The starting design is an antibody Fv set against the HalOD1 output domain-containing protein of Halorubellus.

Target sequence: MFHYTDEEKGWTVDAVDEPSSLTVGTEWRKVPSMAVIETVAVATDRSQLELPPLQASIEVDALDDLLTGPSVSVIYVSFRYAGTTVTIGSDRSLVVDVQ

Starting Fv: VH: EVQLQESGPSLVKPSQTLSLTCSVTGDSDTKHEWSWIRKFPGNKLEYMGYIDRFGDINYHPSLKSRISITRDTSKNQYYLQLNSVTTEDTATYYCARNHLLYWGQGTSVTVSS VL: DIVLTQSPATLSVTPGDSVSLSCRASQSVYRVLHWYQQKSHESPRLLIKYARWLLSGIPSRFSGSGSGTDFTLSINSVETEDFGMYFCQQEWSSPETFGGGTKLEIK

All structures and binding outcomes here are in silico predictions, not measurements. Numbering runs sequentially along each chain. Binder residues are marked HC (heavy chain) or LC (light chain), and unmarked residues are the target's.

The Fv surrounds a basic target loop. There, Arg29 forms salt bridges with HC Glu33, LC Glu91 and LC Glu96 and rests against HC Tyr50, while Lys30 meets LC Val32, LC Tyr50 and LC Trp92. On the flanks, CDR-H2 covers the strand from Gly25 to Glu27, and CDR-L2 covers Thr68 to Pro70. This design is the first baseline, and any mutant that outranks the baseline replaces it.

LC Y50S + LC S93A is expected to be a far weaker binder. LC Tyr50 hydrogen-bonds to Arg92 and the Lys30 backbone and leans on Thr68, whereas LC Ser93 has no lasting contact. The mutant cannot be placed reliably, and the lost tyrosine is the likelier cause.

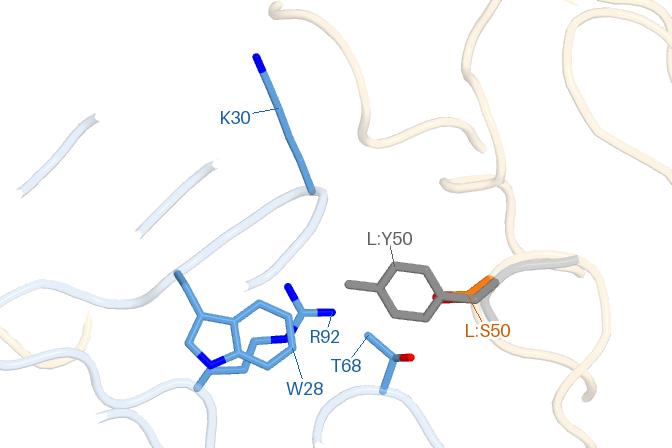
LC Y50S is overlaid on the earlier pose, with the old side chain gray, the new one orange, and target Trp28, Lys30, Thr68 and Arg92 blue. In every panel, a dashed line is a polar contact in that particular model; the discussion ignores those that don't recur across predictions.

HC Y50L + LC E91G ranks far worse. Leucine replaces the ring against Arg29, and glycine removes the carboxylate that pairs with Arg29 and Arg92. No dependable binding mode emerges, and either loss could be responsible.

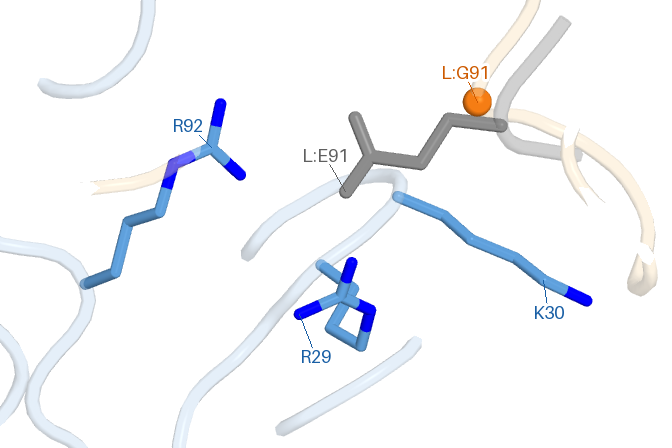
LC E91G is shown with target Arg29, Lys30 and Arg92.

With HC Y50K + LC Y50W, the modelled interface deteriorates sharply. The geometry is uncertain, but lysine would put a positive charge beside Arg29, and tryptophan is bulkier than LC Tyr50 and lacks its hydroxyl.

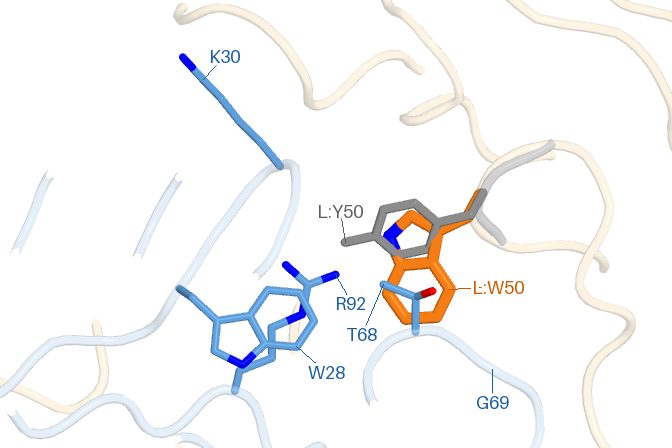
LC Y50W is superimposed on the earlier pose near target Lys30, Thr68 and Arg92.

HC D52S + LC W53Y ranks about the same. The tyrosine preserves tryptophan's packing against Gly69 and Pro70 and adds Thr68, while the serine, like the aspartate, only grazes Glu27. LC Arg31 gains a salt bridge to Asp65 and a hydrogen bond to Thr68, yet the extra contacts bring no net benefit, and the baseline stays.

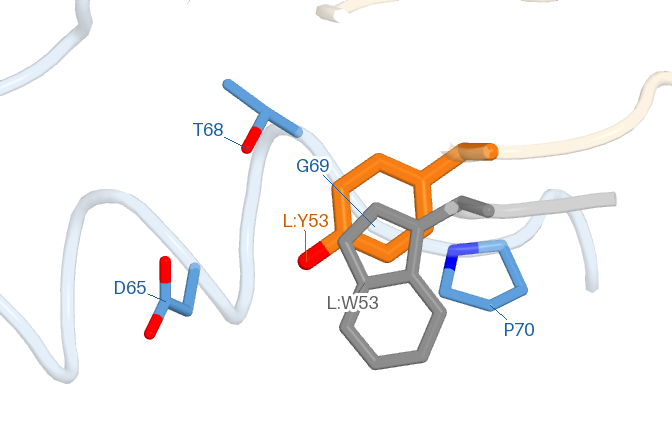
LC W53Y appears beside target Asp65, Thr68, Gly69 and Pro70.

LC V32G + LC S93L is predicted to diminish binding greatly. Glycine removes the side chain lying against Lys30, while leucine enlarges a residue with no regular target partner. Lost packing is a plausible cause, though there is no reliable structure to confirm it.

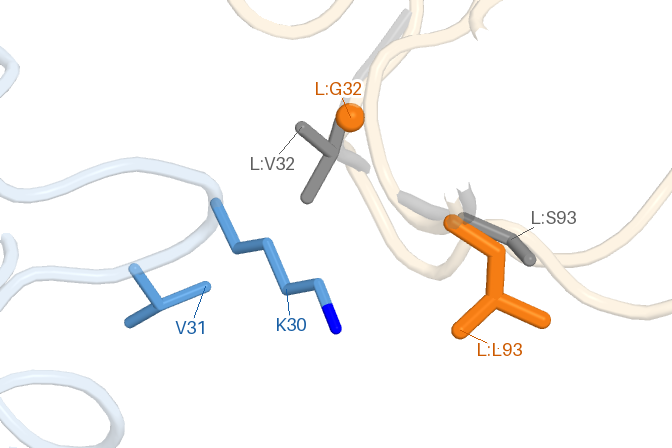
LC V32G + LC S93L is overlaid on the earlier pose beside target Lys30 and Val31.

LC Y50N is predicted to destabilize the complex severely. This mutation alone leaves the Fv without a clear placement. Asparagine can form hydrogen bonds, but it probably lacks the reach and ring surface to engage Lys30, Thr68 and Arg92 together.

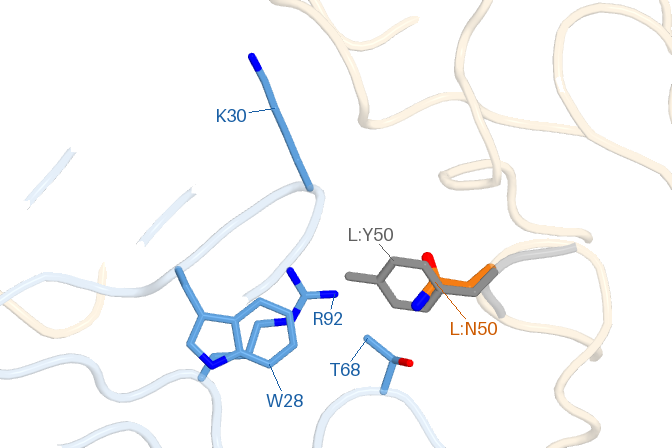
LC Y50N is set into the earlier pose among target Trp28, Lys30, Thr68 and Arg92.

LC V32F + LC Y50I ranks much worse. Isoleucine cannot supply the tyrosine's hydrogen bonds, and phenylalanine may crowd Lys30 where valine fits. The pose is unresolved, and the two effects cannot be separated.

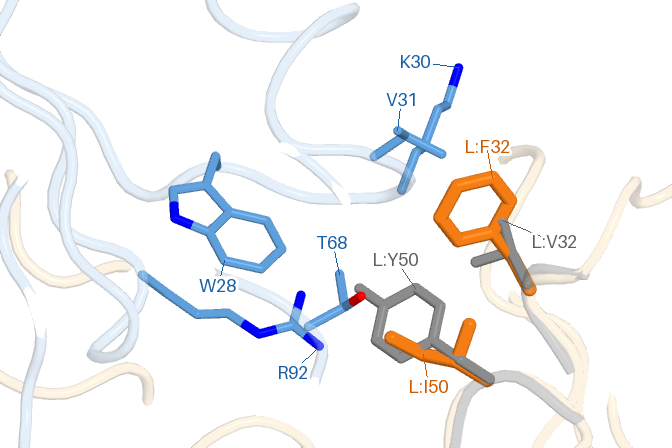
LC V32F + LC Y50I is overlaid on the earlier pose near target Lys30, Val31, Thr68 and Arg92.

HC Y50P + HC D52E is expected to be a much weaker binder. Proline removes the ring beside Arg29 and may distort the backbone, while the longer glutamate could bring negative charge nearer Glu27. Without a trustworthy pose, both remain conjectures.

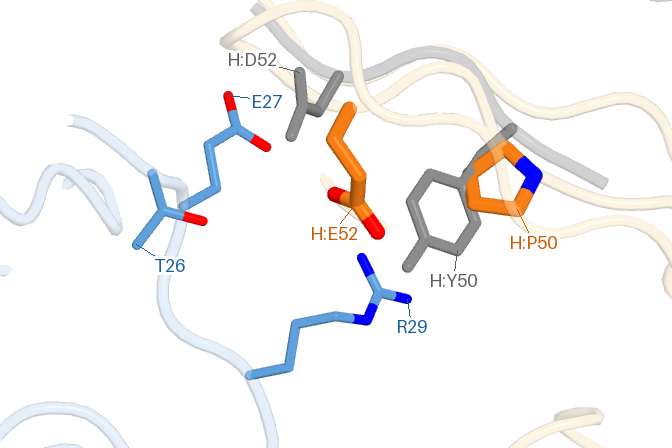
HC Y50P + HC D52E is superimposed on the earlier pose by target Thr26, Glu27 and Arg29.

LC K49S is predicted to boost binding and enters the baseline. The framework lysine only brushes Thr68 and Gly69, and serine only brushes Thr68, so the contacts do not explain the gain. A smaller neighbor may let LC Tyr50 settle more comfortably.

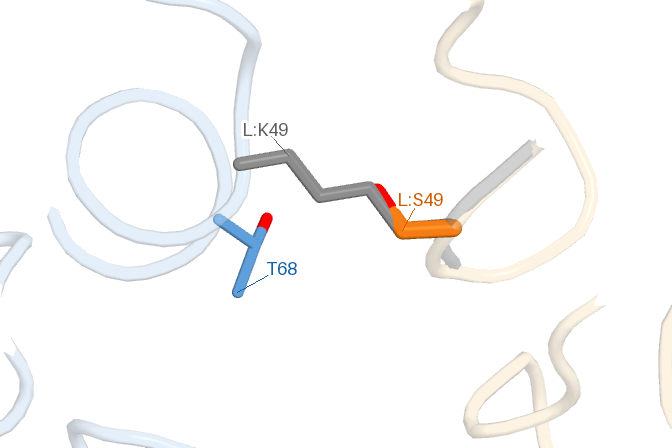
LC K49S is shown near target Thr68, with the old binder laid onto the new pose.

With HC F54Y + LC V32I, the modelled interface deteriorates drastically. HC Phe54 lies on Gly25 and Thr26, and LC Val32 on Lys30. Adding just a hydroxyl and one carbon makes the placement unreliable, suggesting that at least one site fits tightly.

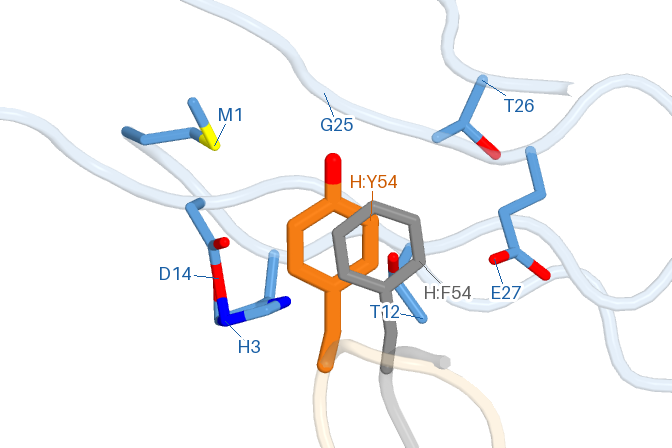
HC F54Y is shown with target residues including Thr12, Gly25, Thr26 and Glu27.

HC R53S + LC L54W is predicted to destabilize the complex greatly. In the current baseline, HC Arg53 forms salt bridges with Glu27 and Asp91, hydrogen-bonds to the Asp91 backbone and touches Ser93. Serine is unlikely to sustain that network, although tryptophan might also intrude where LC Leu54 skims Pro70. The mutant's own pose is too uncertain to decide.

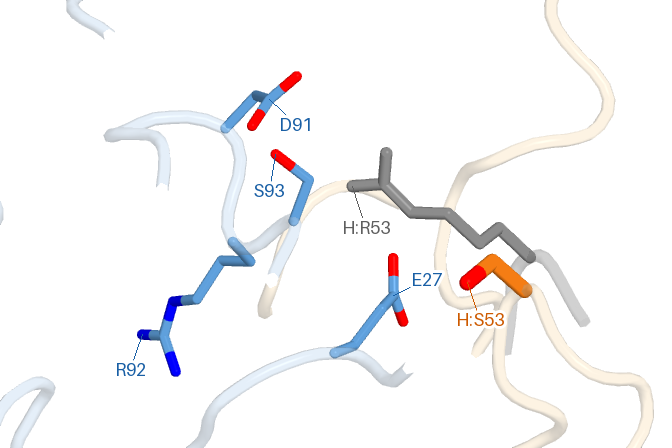
HC R53S is overlaid on the earlier pose with target Glu27, Asp91, Arg92 and Ser93.

HC D56F + HC H99F is expected to be a stronger binder and becomes the baseline. HC Asp56 has no persistent contact, but phenylalanine there reaches Gly10, Trp11 and Thr12. In CDR-H3, HC His99 by now contacts only Arg92, whereas its replacement also packs against Glu27 and Arg29. Meanwhile, HC Glu33 loses both its salt bridge to Arg29 and its unfavorable closeness to Glu27. Broader packing probably helps, though neither mutation can be credited separately.

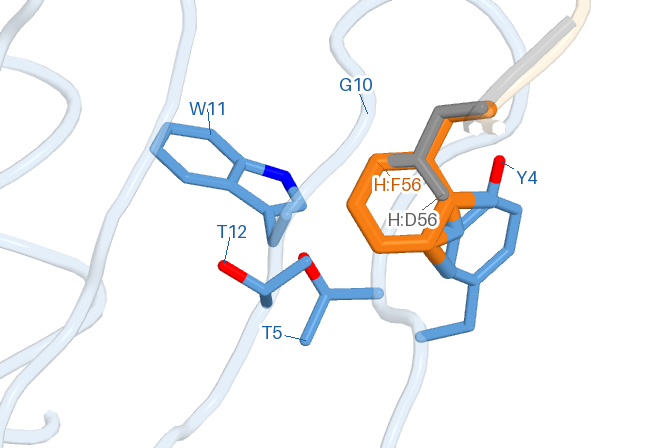
HC D56F appears with target Tyr4, Thr5, Gly10, Trp11 and Thr12.

LC L54I leaves predicted binding essentially unchanged and is not kept. Both isomers make only glancing contact with Pro70, so their different branching presumably matters little.

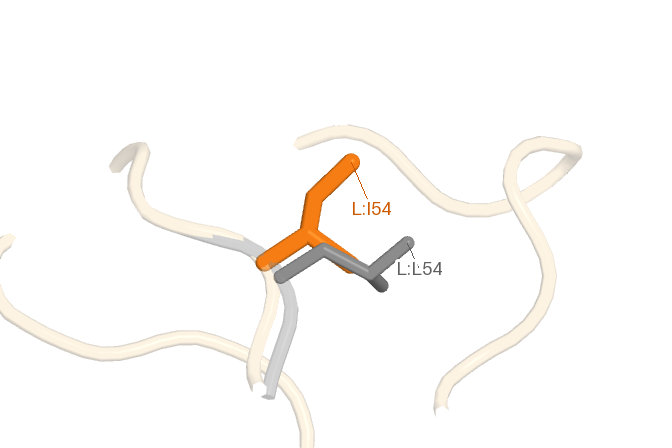
LC L54I is shown with no target residue near enough to draw.

LC E91D ranks worse. In the baseline, this CDR-L3 glutamate hydrogen-bonds to the Lys30 backbone and forms a salt bridge with Arg92, while aspartate merely grazes Arg29 and Lys30. Elsewhere, HC Glu33 regains its bridge to Arg29, and HC Arg53 loses its bond to the Asp91 backbone. Because charge is conserved, the likely problem is reach.

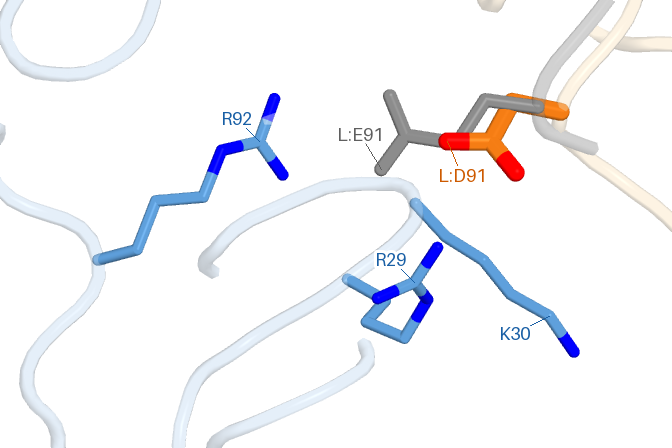
LC E91D is drawn beside target Arg29, Lys30 and Arg92.

HC F54S + HC F56L is predicted to diminish binding. Serine gives up the packing against Gly25 and Thr26 and scarcely reaches Gly10 and Thr12. Leucine keeps Gly10 but trades Trp11 and Thr12 for Glu7 and Glu8, probably poorer partners for a hydrophobic group. Flat rings seem better suited to these strands.

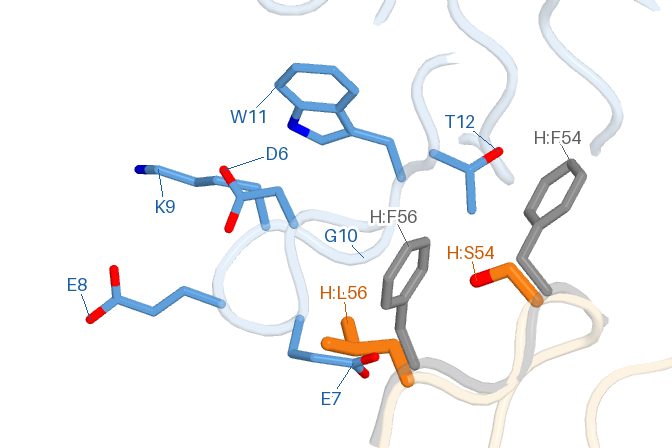
HC F54S + HC F56L is shown along target Asp6 through Thr12.

With HC W34L + HC D52S, the modelled interface improves, and both mutations are kept. HC Asp52 now presses against the like-charged Glu27, and the lightly touching serine plausibly relieves that repulsion. The earlier mutant containing HC D52S shows no gain, but there the aspartate hardly meets Glu27. Neither residue at HC position 34, in CDR-H1, holds a target contact, though an indirect contribution is possible.

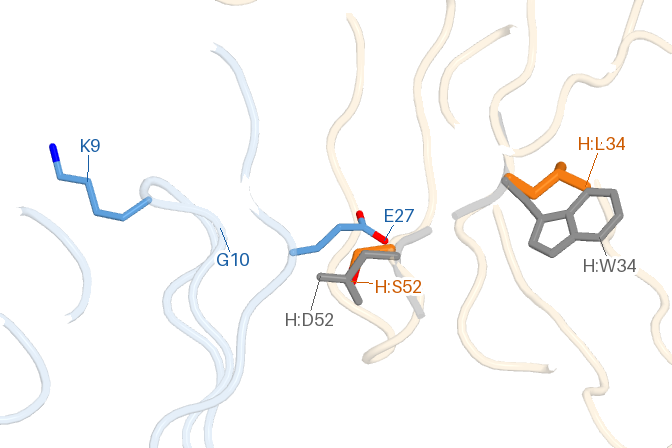
HC W34L + HC D52S appears with target Lys9, Gly10 and Glu27.

The best design overall carries HC W34L + HC D52S + HC D56F + HC H99F + LC K49S. It ranks far better than the start, and its interface is predicted with confidence.

Final Fv: VH: EVQLQESGPSLVKPSQTLSLTCSVTGDSDTKHELSWIRKFPGNKLEYMGYISRFGFINYHPSLKSRISITRDTSKNQYYLQLNSVTTEDTATYYCARNFLLYWGQGTSVTVSS VL: DIVLTQSPATLSVTPGDSVSLSCRASQSVYRVLHWYQQKSHESPRLLISYARWLLSGIPSRFSGSGSGTDFTLSINSVETEDFGMYFCQQEWSSPETFGGGTKLEIK

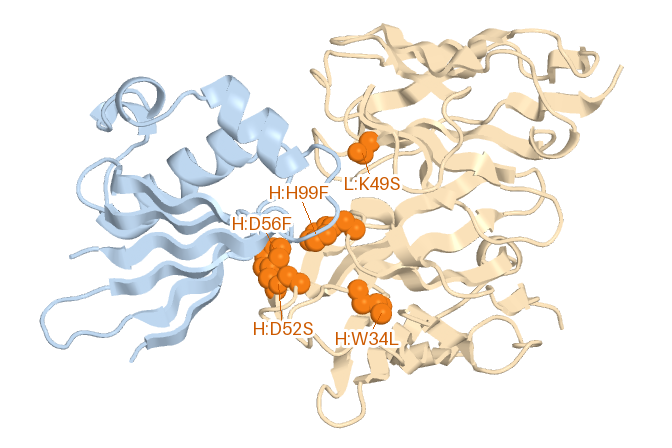
The final complex shows the target in pale blue and the binder in pale orange, with side chains changed from the start as orange spheres.

The predictions favor a binder that encloses target Arg29, Lys30 and Arg92 with aromatic rings and one well-placed acid. LC Tyr50 supplies both a ring and hydrogen bonds, and LC Glu91 has the length to reach Arg92 and the Lys30 backbone; single mutations support both choices. HC Tyr50 and HC Phe99 lie against Arg29, while compact LC Val32 and the untested LC Trp92 flank Lys30.

Around this core, paired mutations point to phenylalanines at HC 54 and HC 56 over the target's strands, with arginine at HC 53 and a small neutral residue at HC 52 near Glu27. Either tryptophan or tyrosine appears to serve at LC 53 over Gly69 and Pro70, and serine is preferred to lysine at LC 49. The changes to avoid are replacing the central tyrosines, shortening LC Glu91, resizing LC Val32, and placing like charges against Glu27 or Arg29.